The target is 4a-hydroxytetrahydrobiopterin dehydratase from Ignavibacteriota.

Target sequence: MSLLDKSELDKYSTEIKGWDFFDKKIFKEFVFKNFSDALSFTLQVGIESEKKDHHPDICLHSWNKVNITLSTHSQGGITKKDIELAKIIDEL

Starting nanobody, numbered sequentially along the chain: QVQLVESGGGSVQAGGSLRLSCAASGNISSFSVMGWFRQAPGKEREGVAALMVSIGKPYYADSVKGRFTVSLDNAKNTVYLQMNSLKPEDTALYYCAARPPDKGGRLGSTGAWDYWGQGTQVTVSA

The two are predicted to dock like this:
């Protein structure tokens, strides 16, 4: 597991739709119909994160919105683990 | 029509401080991210800071971490860049930028942003 280089970051920024890449992190805001759907999504993200032993910042806010921020703290930036989990989160 | 107008630029000695403002003519809550860029003579425009508008979460380029602070005043529809401990290498034309929801991308890249101000000059002398 190693930090992604510039060319890899450029490639992945077009592969995973809607994720912002900045400050050695990737992040995306998800918007739902209601609080129940947002809360359900939040919990599903938590479950998948535990399975991968890779834990994002998860912020349920404004009753129907969930902000997800991923980075690999031990490496000080973005790795393939962040990209892989982002892809899983996009499918939920 | 969205317009972004920067102000607060000027000249300062190294170690000094400046506060830039970016006033938006439209409803600032309609953007997902607002940010600050800078362009020094002979260099490409580079991302300096970004602010996730909905939660007020800031992000910074490594070159400015600990020295610059981005913030939002919803009541004034304005984003600020507080620049402390300024260095001569911070000399640049500073731009405010904004992006609507659902775009994504490399926020350090100019192509990720839809709306731009005209820029305000910051000059830091040794």
């Amino acid at each position: 597991m190693s930090l992604l280089d510039k060319s890899e970051l450029d490639k992945y920024s077009t592969e995973i739709k809607g994720w912002d890449f900045f400050d050695k992190k990737i992040f995306k805001e998800f918007v739902f119909k209601n609080f129940s759907d947002a809360l359900s999504f939040t919990l599903q993200v938590g479950i998948e994160s535990e399975k991968k032993d890779h834990h994002p910042d998860i912020c349920l806010h404004s009753w129907n919105k969930v902000n997800i921020t991923l980075s690999t703290h031990s490496q000080g930036g973005i790795t393939k683990k962040d990209i892989e989990l982002a892809k899983i989160i996009d499918e939920l | 029509q969205v317009q972004l107008v920067e102000s607060g630029g000027g000249s300062v000695q190294a170690g000094g401080s400046l506060r830039l403002s970016c006033a938006a003519s439209g409803n600032i809550s309609s953007f997902s991210v607002m940010g600050w860029f800078r362009q020094a003579p002979g260099k490409e425009r580079e991302g300096v800071a970004a602010l996730m508008v909905s939660i007020g979460k800031p992000y910074y380029a490594d070159s400015v971490k600990g020295r610059f602070t981005v913030s939002l005043d919803n009541a004034k529809n304005t984003v600020y860049l507080q620049m402390n401990s300024l260095k001569p290498e911070d000399t640049a034309l500073y731009y405010c930028a904004a992006r609507p929801p659902d775009k994504g991308g490399r926020l350090g890249s100019t192509g990720a942003w839809d709306y731009w101000g005209q820029g305000t000059q910051v000059t830091v002398s040794a």

All structures and binding outcomes described here are computed rather than measured.

## Round 1: R99Y

Arg99, in the binder's CDR3, forms a salt bridge with target Asp20. When R99Y is introduced into the starting design, predicted binding declines sharply. The variant cannot be placed reliably on the target. Tyrosine has no positive charge to offer the carboxylate, so loss of the ion pair is a likely cause. Arg99 stays.

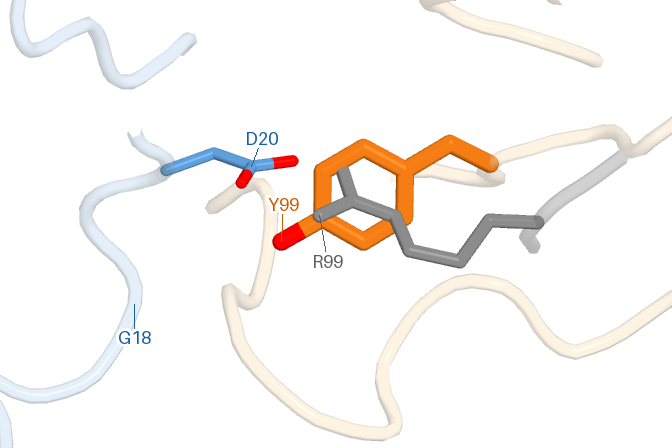
R99Y near target Gly18 and Asp20, with the old side chain in gray, the new one in orange and target residues in blue. Each close-up shows one of several predicted models, with close polar atoms joined by dashes; the text counts only contacts that most of the models share.

## Round 2: L107M

Binder Leu107, in CDR3, lies against target Asp20, Phe22 and Phe27 and makes a backbone-to-backbone hydrogen bond with Phe21. For L107M, predicted binding deteriorates greatly relative to the incumbent, still the starting design. No dependable binding mode emerges. Methionine is also hydrophobic, which suggests that this aromatic patch needs the compact, branched shape of leucine as well. Leu107 is kept.

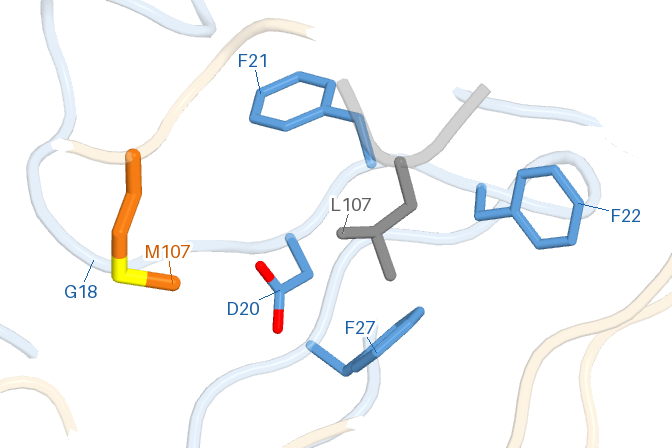
L107M laid onto the earlier design's pose, with target Asp20, Phe21, Phe22 and Phe27.

## Round 3: G104S

Gly104, in the binder's CDR3, only grazes target Gly18, Trp19 and Asp20. With G104S, modelled binding weakens greatly, and the change is dropped. The position of the binder becomes uncertain. Such light contacts do not explain the loss, but the loop may need a backbone conformation that glycine adopts more easily than serine.

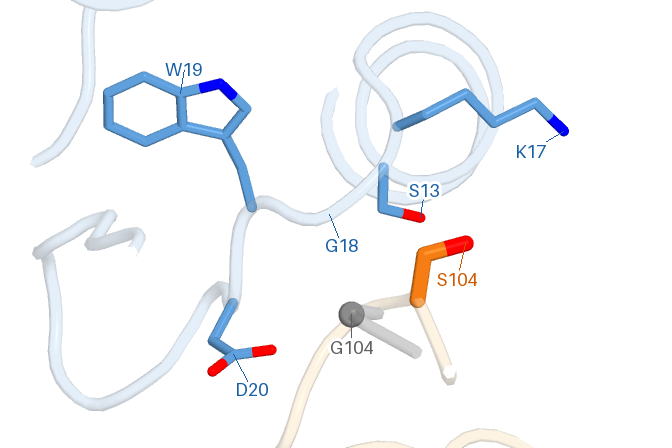
G104S beside target Gly18, Trp19 and Asp20.

## Round 4: R106L

Binder Arg106, in CDR3, rests on target Leu9, Ser13 and Phe21 and forms a salt bridge with Asp10. For R106L, the short version is that better binding is predicted, and the variant becomes the incumbent. Leu106 gives up the salt bridge but touches all four residues. This site, between a target helix and the strand carrying Phe21, probably rewards a snug nonpolar side chain more than an ion pair that must compete with water.

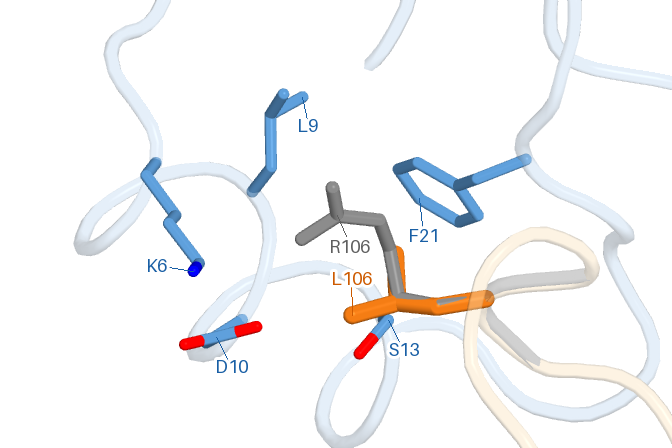
R106L among target Leu9, Asp10, Ser13 and Phe21.

## Round 5: L106Y

The binder's new Leu106 spans target Leu9, Asp10, Ser13 and Phe21. If the incumbent is changed by L106Y, it is expected to bind less strongly. Tyr106 holds on to Phe21 alone and loses all three helix residues. The long, rigid phenol appears to fit the space less well than leucine, which is retained.

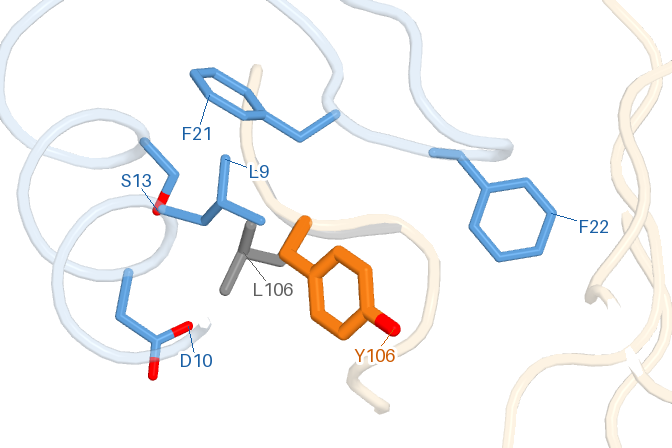
L106Y with target Leu9, Asp10, Ser13 and Phe21.

## Round 6: I55M

Ile55, in the binder's CDR2, contacts His61 and Asn67 on the target's strands. I55M, applied to the incumbent, yields a binder predicted to be tighter, and it is carried forward with R106L. Met55 keeps both contacts and adds target Cys59. Its longer, flexible side chain probably reaches nonpolar surface that the β-branched isoleucine cannot.

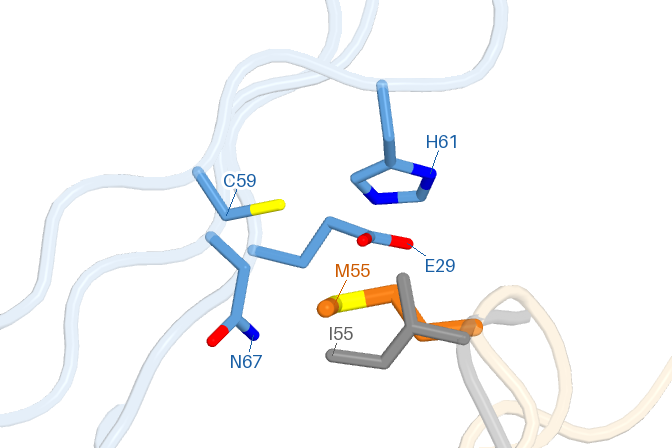
I55M with target Cys59, His61 and Asn67.

## Round 7: V33L

Binder Val33, in CDR1, makes only glancing contact with target Asp20. When V33L is introduced, predicted binding improves, and the incumbent becomes V33L/I55M/R106L. Leu33 brushes target Phe27 as well as Asp20. Elsewhere, the backbone of binder Gly105 gains a hydrogen bond to Asp20, and binder Lys65 no longer sits near the like-charged target Lys25. With so little direct contact, the benefit may be indirect, perhaps through better support of the neighboring loops.

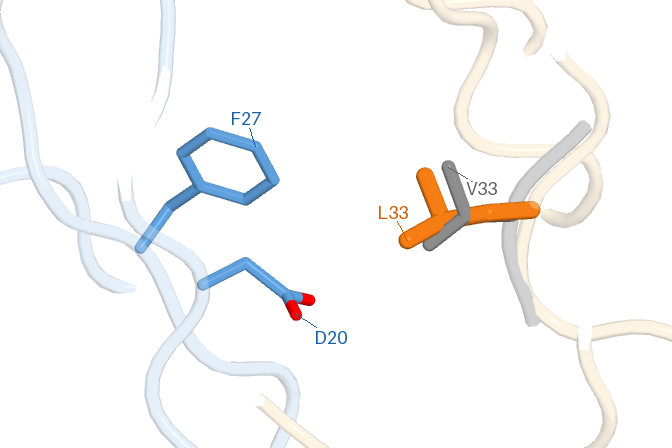
V33L near target Asp20 and Phe27.

## Round 8: T110V

Thr110, in the binder's CDR3, has no consistent contact with the target. For T110V, predicted binding remains essentially unchanged, and the incumbent stands. Val110 also stays clear of the target, so exchanging a hydroxyl for a methyl group here seems to matter little. The bond from binder Gly105 to target Asp20 disappears without evident cost, suggesting that it alone does not account for the gain in round 7.

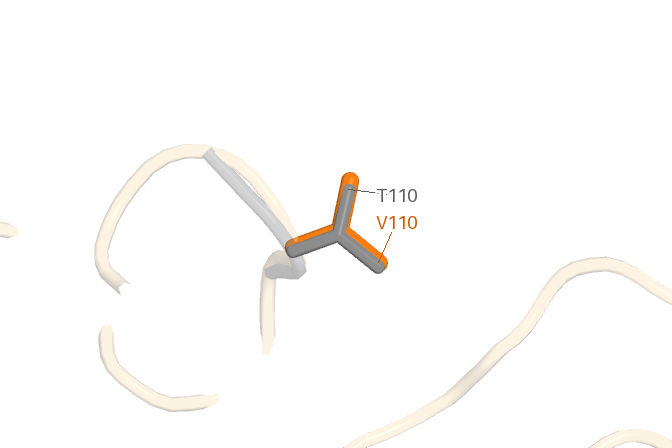
T110V, with no target residue close enough to be drawn.

## Round 9: G105Y

Binder Gly105, in CDR3, hydrogen-bonds through its backbone to the backbones of target Trp19 and Phe21, and also to Asp20. With G105Y, computed binding weakens drastically, and the change is rejected. No well-defined complex is predicted. Backbone pairing brings the two chains very close, probably leaving no room for a side chain at this position.

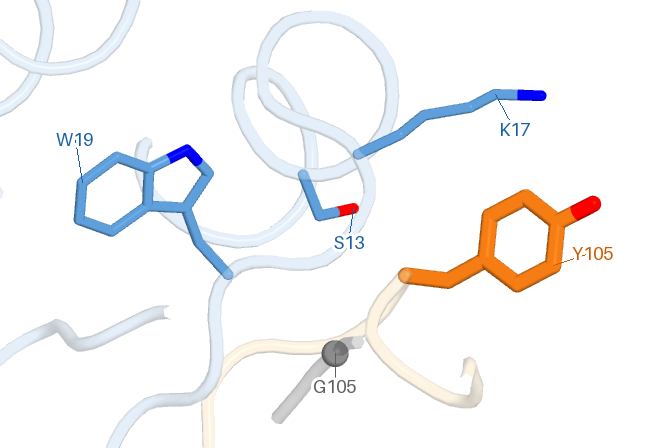
G105Y near target Ser13, Lys17 and Trp19.

## Round 10: G105A

G105A places a single methyl group on the same binder glycine, whose backbone bonds to target Trp19, Asp20 and Phe21. In short, much worse binding is predicted. The binder again lacks a reliable placement, so the bulk of tyrosine was probably not the whole problem. Either a β-carbon already obstructs the pairing, or the loop needs backbone angles that favor glycine. Gly105 remains.

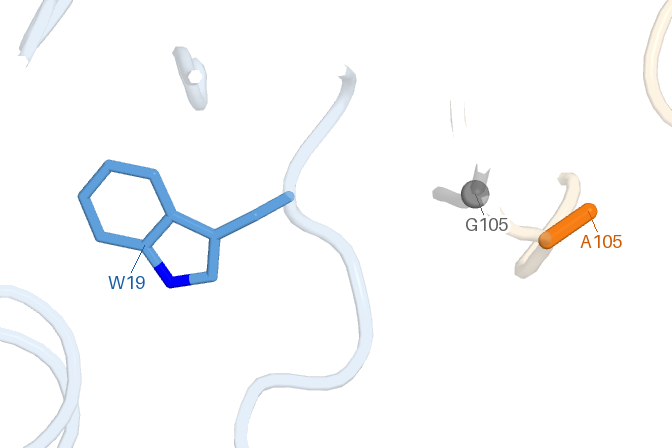
G105A beside target Trp19.

## Round 11: S54P

Ser54, in the binder's CDR2, hydrogen-bonds to target Glu29. If the incumbent is changed by S54P, it is expected to bind far less strongly. Pro54 loses that bond and only skims target Ser62 and Lys65. Binder Met52 trades target Asn67 for Glu29, and binder Tyr59 gains a hydrogen bond to target Thr69. Proline has neither a hydroxyl nor a backbone NH to donate, and its ring probably reshapes CDR2. Ser54 is kept.

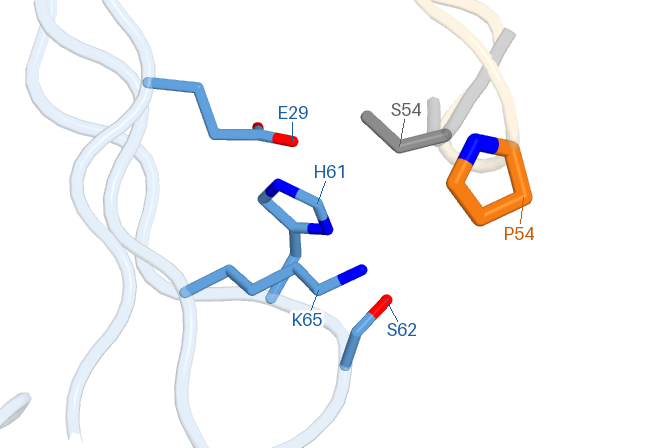
S54P with target Glu29, His61, Ser62 and Lys65.

## Round 12: L106F

Binder Leu106 sits against target Leu9, Asp10, Ser13 and Phe21. L106F, applied to the incumbent, yields a binder predicted to be looser and is not adopted. Phe106 touches the same four residues, so its contacts alone do not explain the decline, although binder Lys65 again approaches target Lys25. Since both phenylalanine and tyrosine fall short of leucine, the site seems to prefer a moderate aliphatic group to a flat ring.

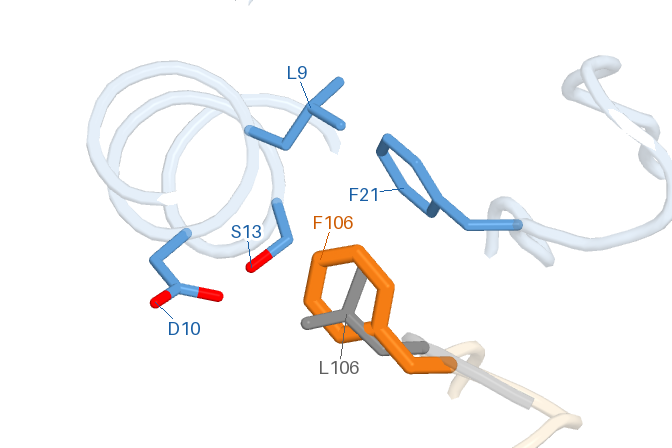
L106F among target Leu9, Asp10, Ser13 and Phe21.

## Round 13: M55Q

Binder Met55 covers target Cys59, His61 and Asn67. When M55Q is introduced into the incumbent, predicted binding declines. Gln55 retains only His61. Binder Lys57 gains a hydrogen bond to target Thr69, while binder Lys65 moves near target Lys25. Glutamine is about as long as methionine but ends in a polar amide, so the position probably needs nonpolar character as well as reach. Met55 stays.

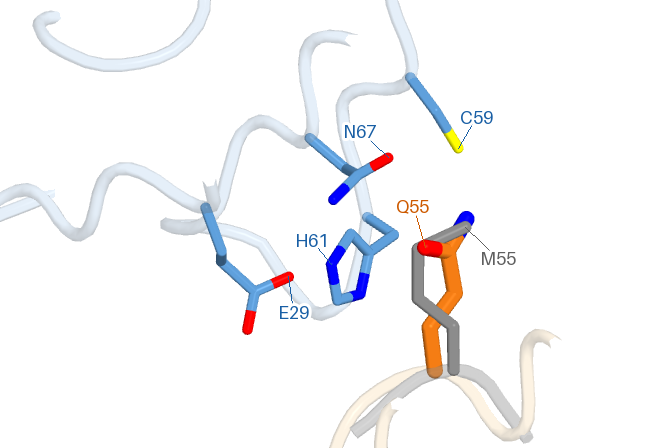
M55Q with target Cys59, His61 and Asn67.

## Round 14: L107Y

Binder Leu107 nestles against target Asp20, Phe22 and Phe27 while its backbone pairs with Phe21. For L107Y, predicted binding deteriorates severely, and the incumbent is unchanged. The variant has no trustworthy docked arrangement. Aromatic neighbors might seem to invite another ring, but this result and that of L107M together suggest a space closely matched to leucine, where a different shape could disturb the backbone pairing.

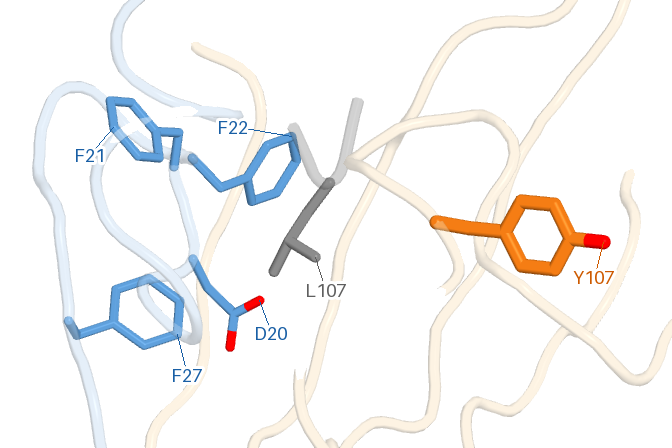
L107Y laid onto the earlier design's pose, with target Asp20, Phe21, Phe22 and Phe27.

## Round 15: G108W

Gly108, in the binder's CDR3, lightly touches target Phe21 and Phe22. With G108W, modelled binding weakens greatly. Trp108 does settle against Phe22, but binder Ala50 loses its own contact with that ring, and binder Tyr59 loses target Asp23 and Lys25. The indole probably wedges into an occupied region and displaces CDR2 contacts worth more than the one it adds. Gly108 is retained.

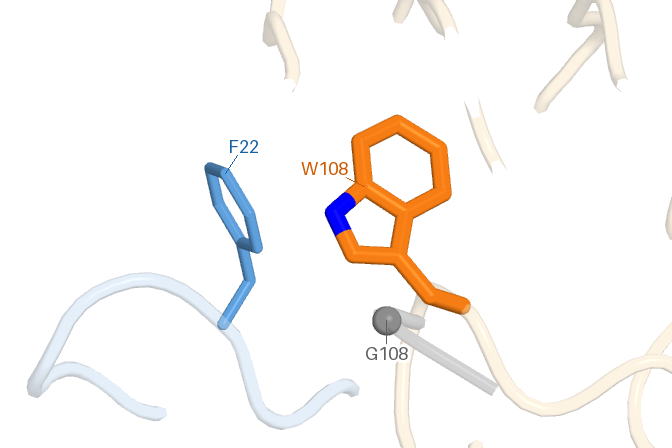
G108W beside target Phe22.

## Round 16: M55I

M55I restores the starting residue in place of binder Met55, which contacts target Cys59, His61 and Asn67. The short version is that worse binding is predicted, so methionine stays. Ile55 loses Cys59. Binder Lys57 recovers the salt bridge to target Asp57 and the hydrogen bond to Thr69 that it had in the starting design, while binder Lys65 again nears target Lys25. The recovered bonds apparently do not compensate. Of the three residues tried at position 55, only methionine reaches Cys59, which plausibly underlies its advantage.

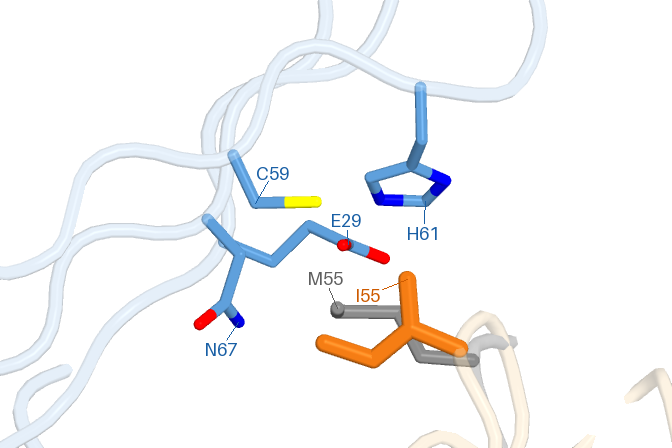
M55I with target Cys59, His61 and Asn67.

## Round 17: Y59R

Tyr59, in the binder's CDR2, lies across target Phe22, Asp23, Lys25 and Phe27. If the incumbent is changed by Y59R, it is expected to bind much less strongly. Arg59 keeps both phenylalanines and hydrogen-bonds to target Thr69, but it brings a positive charge close to Lys25. The backbone of binder Tyr60 also loses its hydrogen bond to target Asp23. Repulsion and the loss of a broad, neutral ring probably both contribute. The change is discarded.

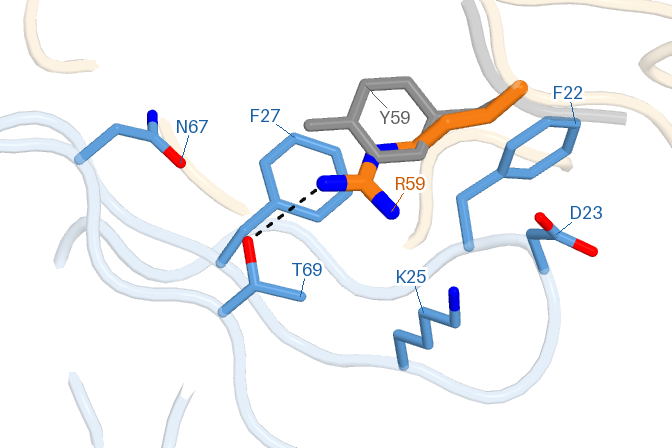
Y59R with target Phe22, Asp23, Lys25, Phe27 and Thr69.

## Round 18: G105V

Binder Gly105 ties CDR3 to target Trp19, Asp20 and Phe21 through backbone hydrogen bonds. G105V, applied to the incumbent, yields a binder predicted to be far looser, and glycine stays. No credible complex is obtained. Small, branched and aromatic replacements all have this result, which points to a need for glycine itself.

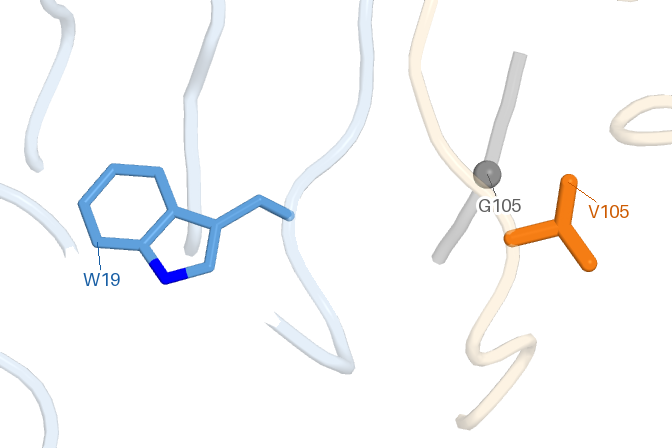
G105V beside target Trp19.

## Final design and target preferences

The best design overall is V33L/I55M/R106L. It has a confidently modelled interface and is predicted to bind far better than the starting nanobody.

Final sequence: QVQLVESGGGSVQAGGSLRLSCAASGNISSFSLMGWFRQAPGKEREGVAALMVSMGKPYYADSVKGRFTVSLDNAKNTVYLQMNSLKPEDTALYYCAARPPDKGGLLGSTGAWDYWGQGTQVTVSA

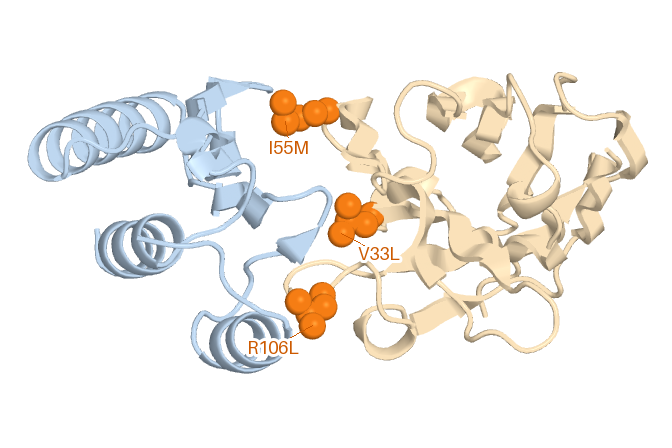
The whole final complex, with the target in pale blue, the binder in pale orange and the side chains that differ from the start as orange spheres.

The predictions favor a binder whose CDR3 pairs closely with the target backbone at Trp19 and Phe21. Binder Gly105 and Leu107 make those bonds, and neither tolerates any replacement tried. Glycine is also favored at binder positions 104 and 108, despite their light contacts. Around this core, the binder benefits from Arg99 opposite target Asp20, the neutral ring of Tyr59 over target Phe22, Lys25 and Phe27, and Ser54 as a donor to target Glu29. Binder Ala50 and Met52 add nonpolar contacts, and framework residues Asp62 and Lys65 pair with target Lys24 and Asp23, respectively, though none of these four is tested.

The predicted gains come from aliphatic side chains of suitable size and shape: leucine at binder position 106 between the target's helix and Phe21, methionine at 55 reaching target Cys59, and leucine at 33, perhaps acting indirectly. The predictions disfavor aromatic rings at binder positions 99 and 105 to 108, a shorter or polar residue at 55, proline at 54, and positive charge near target Lys25.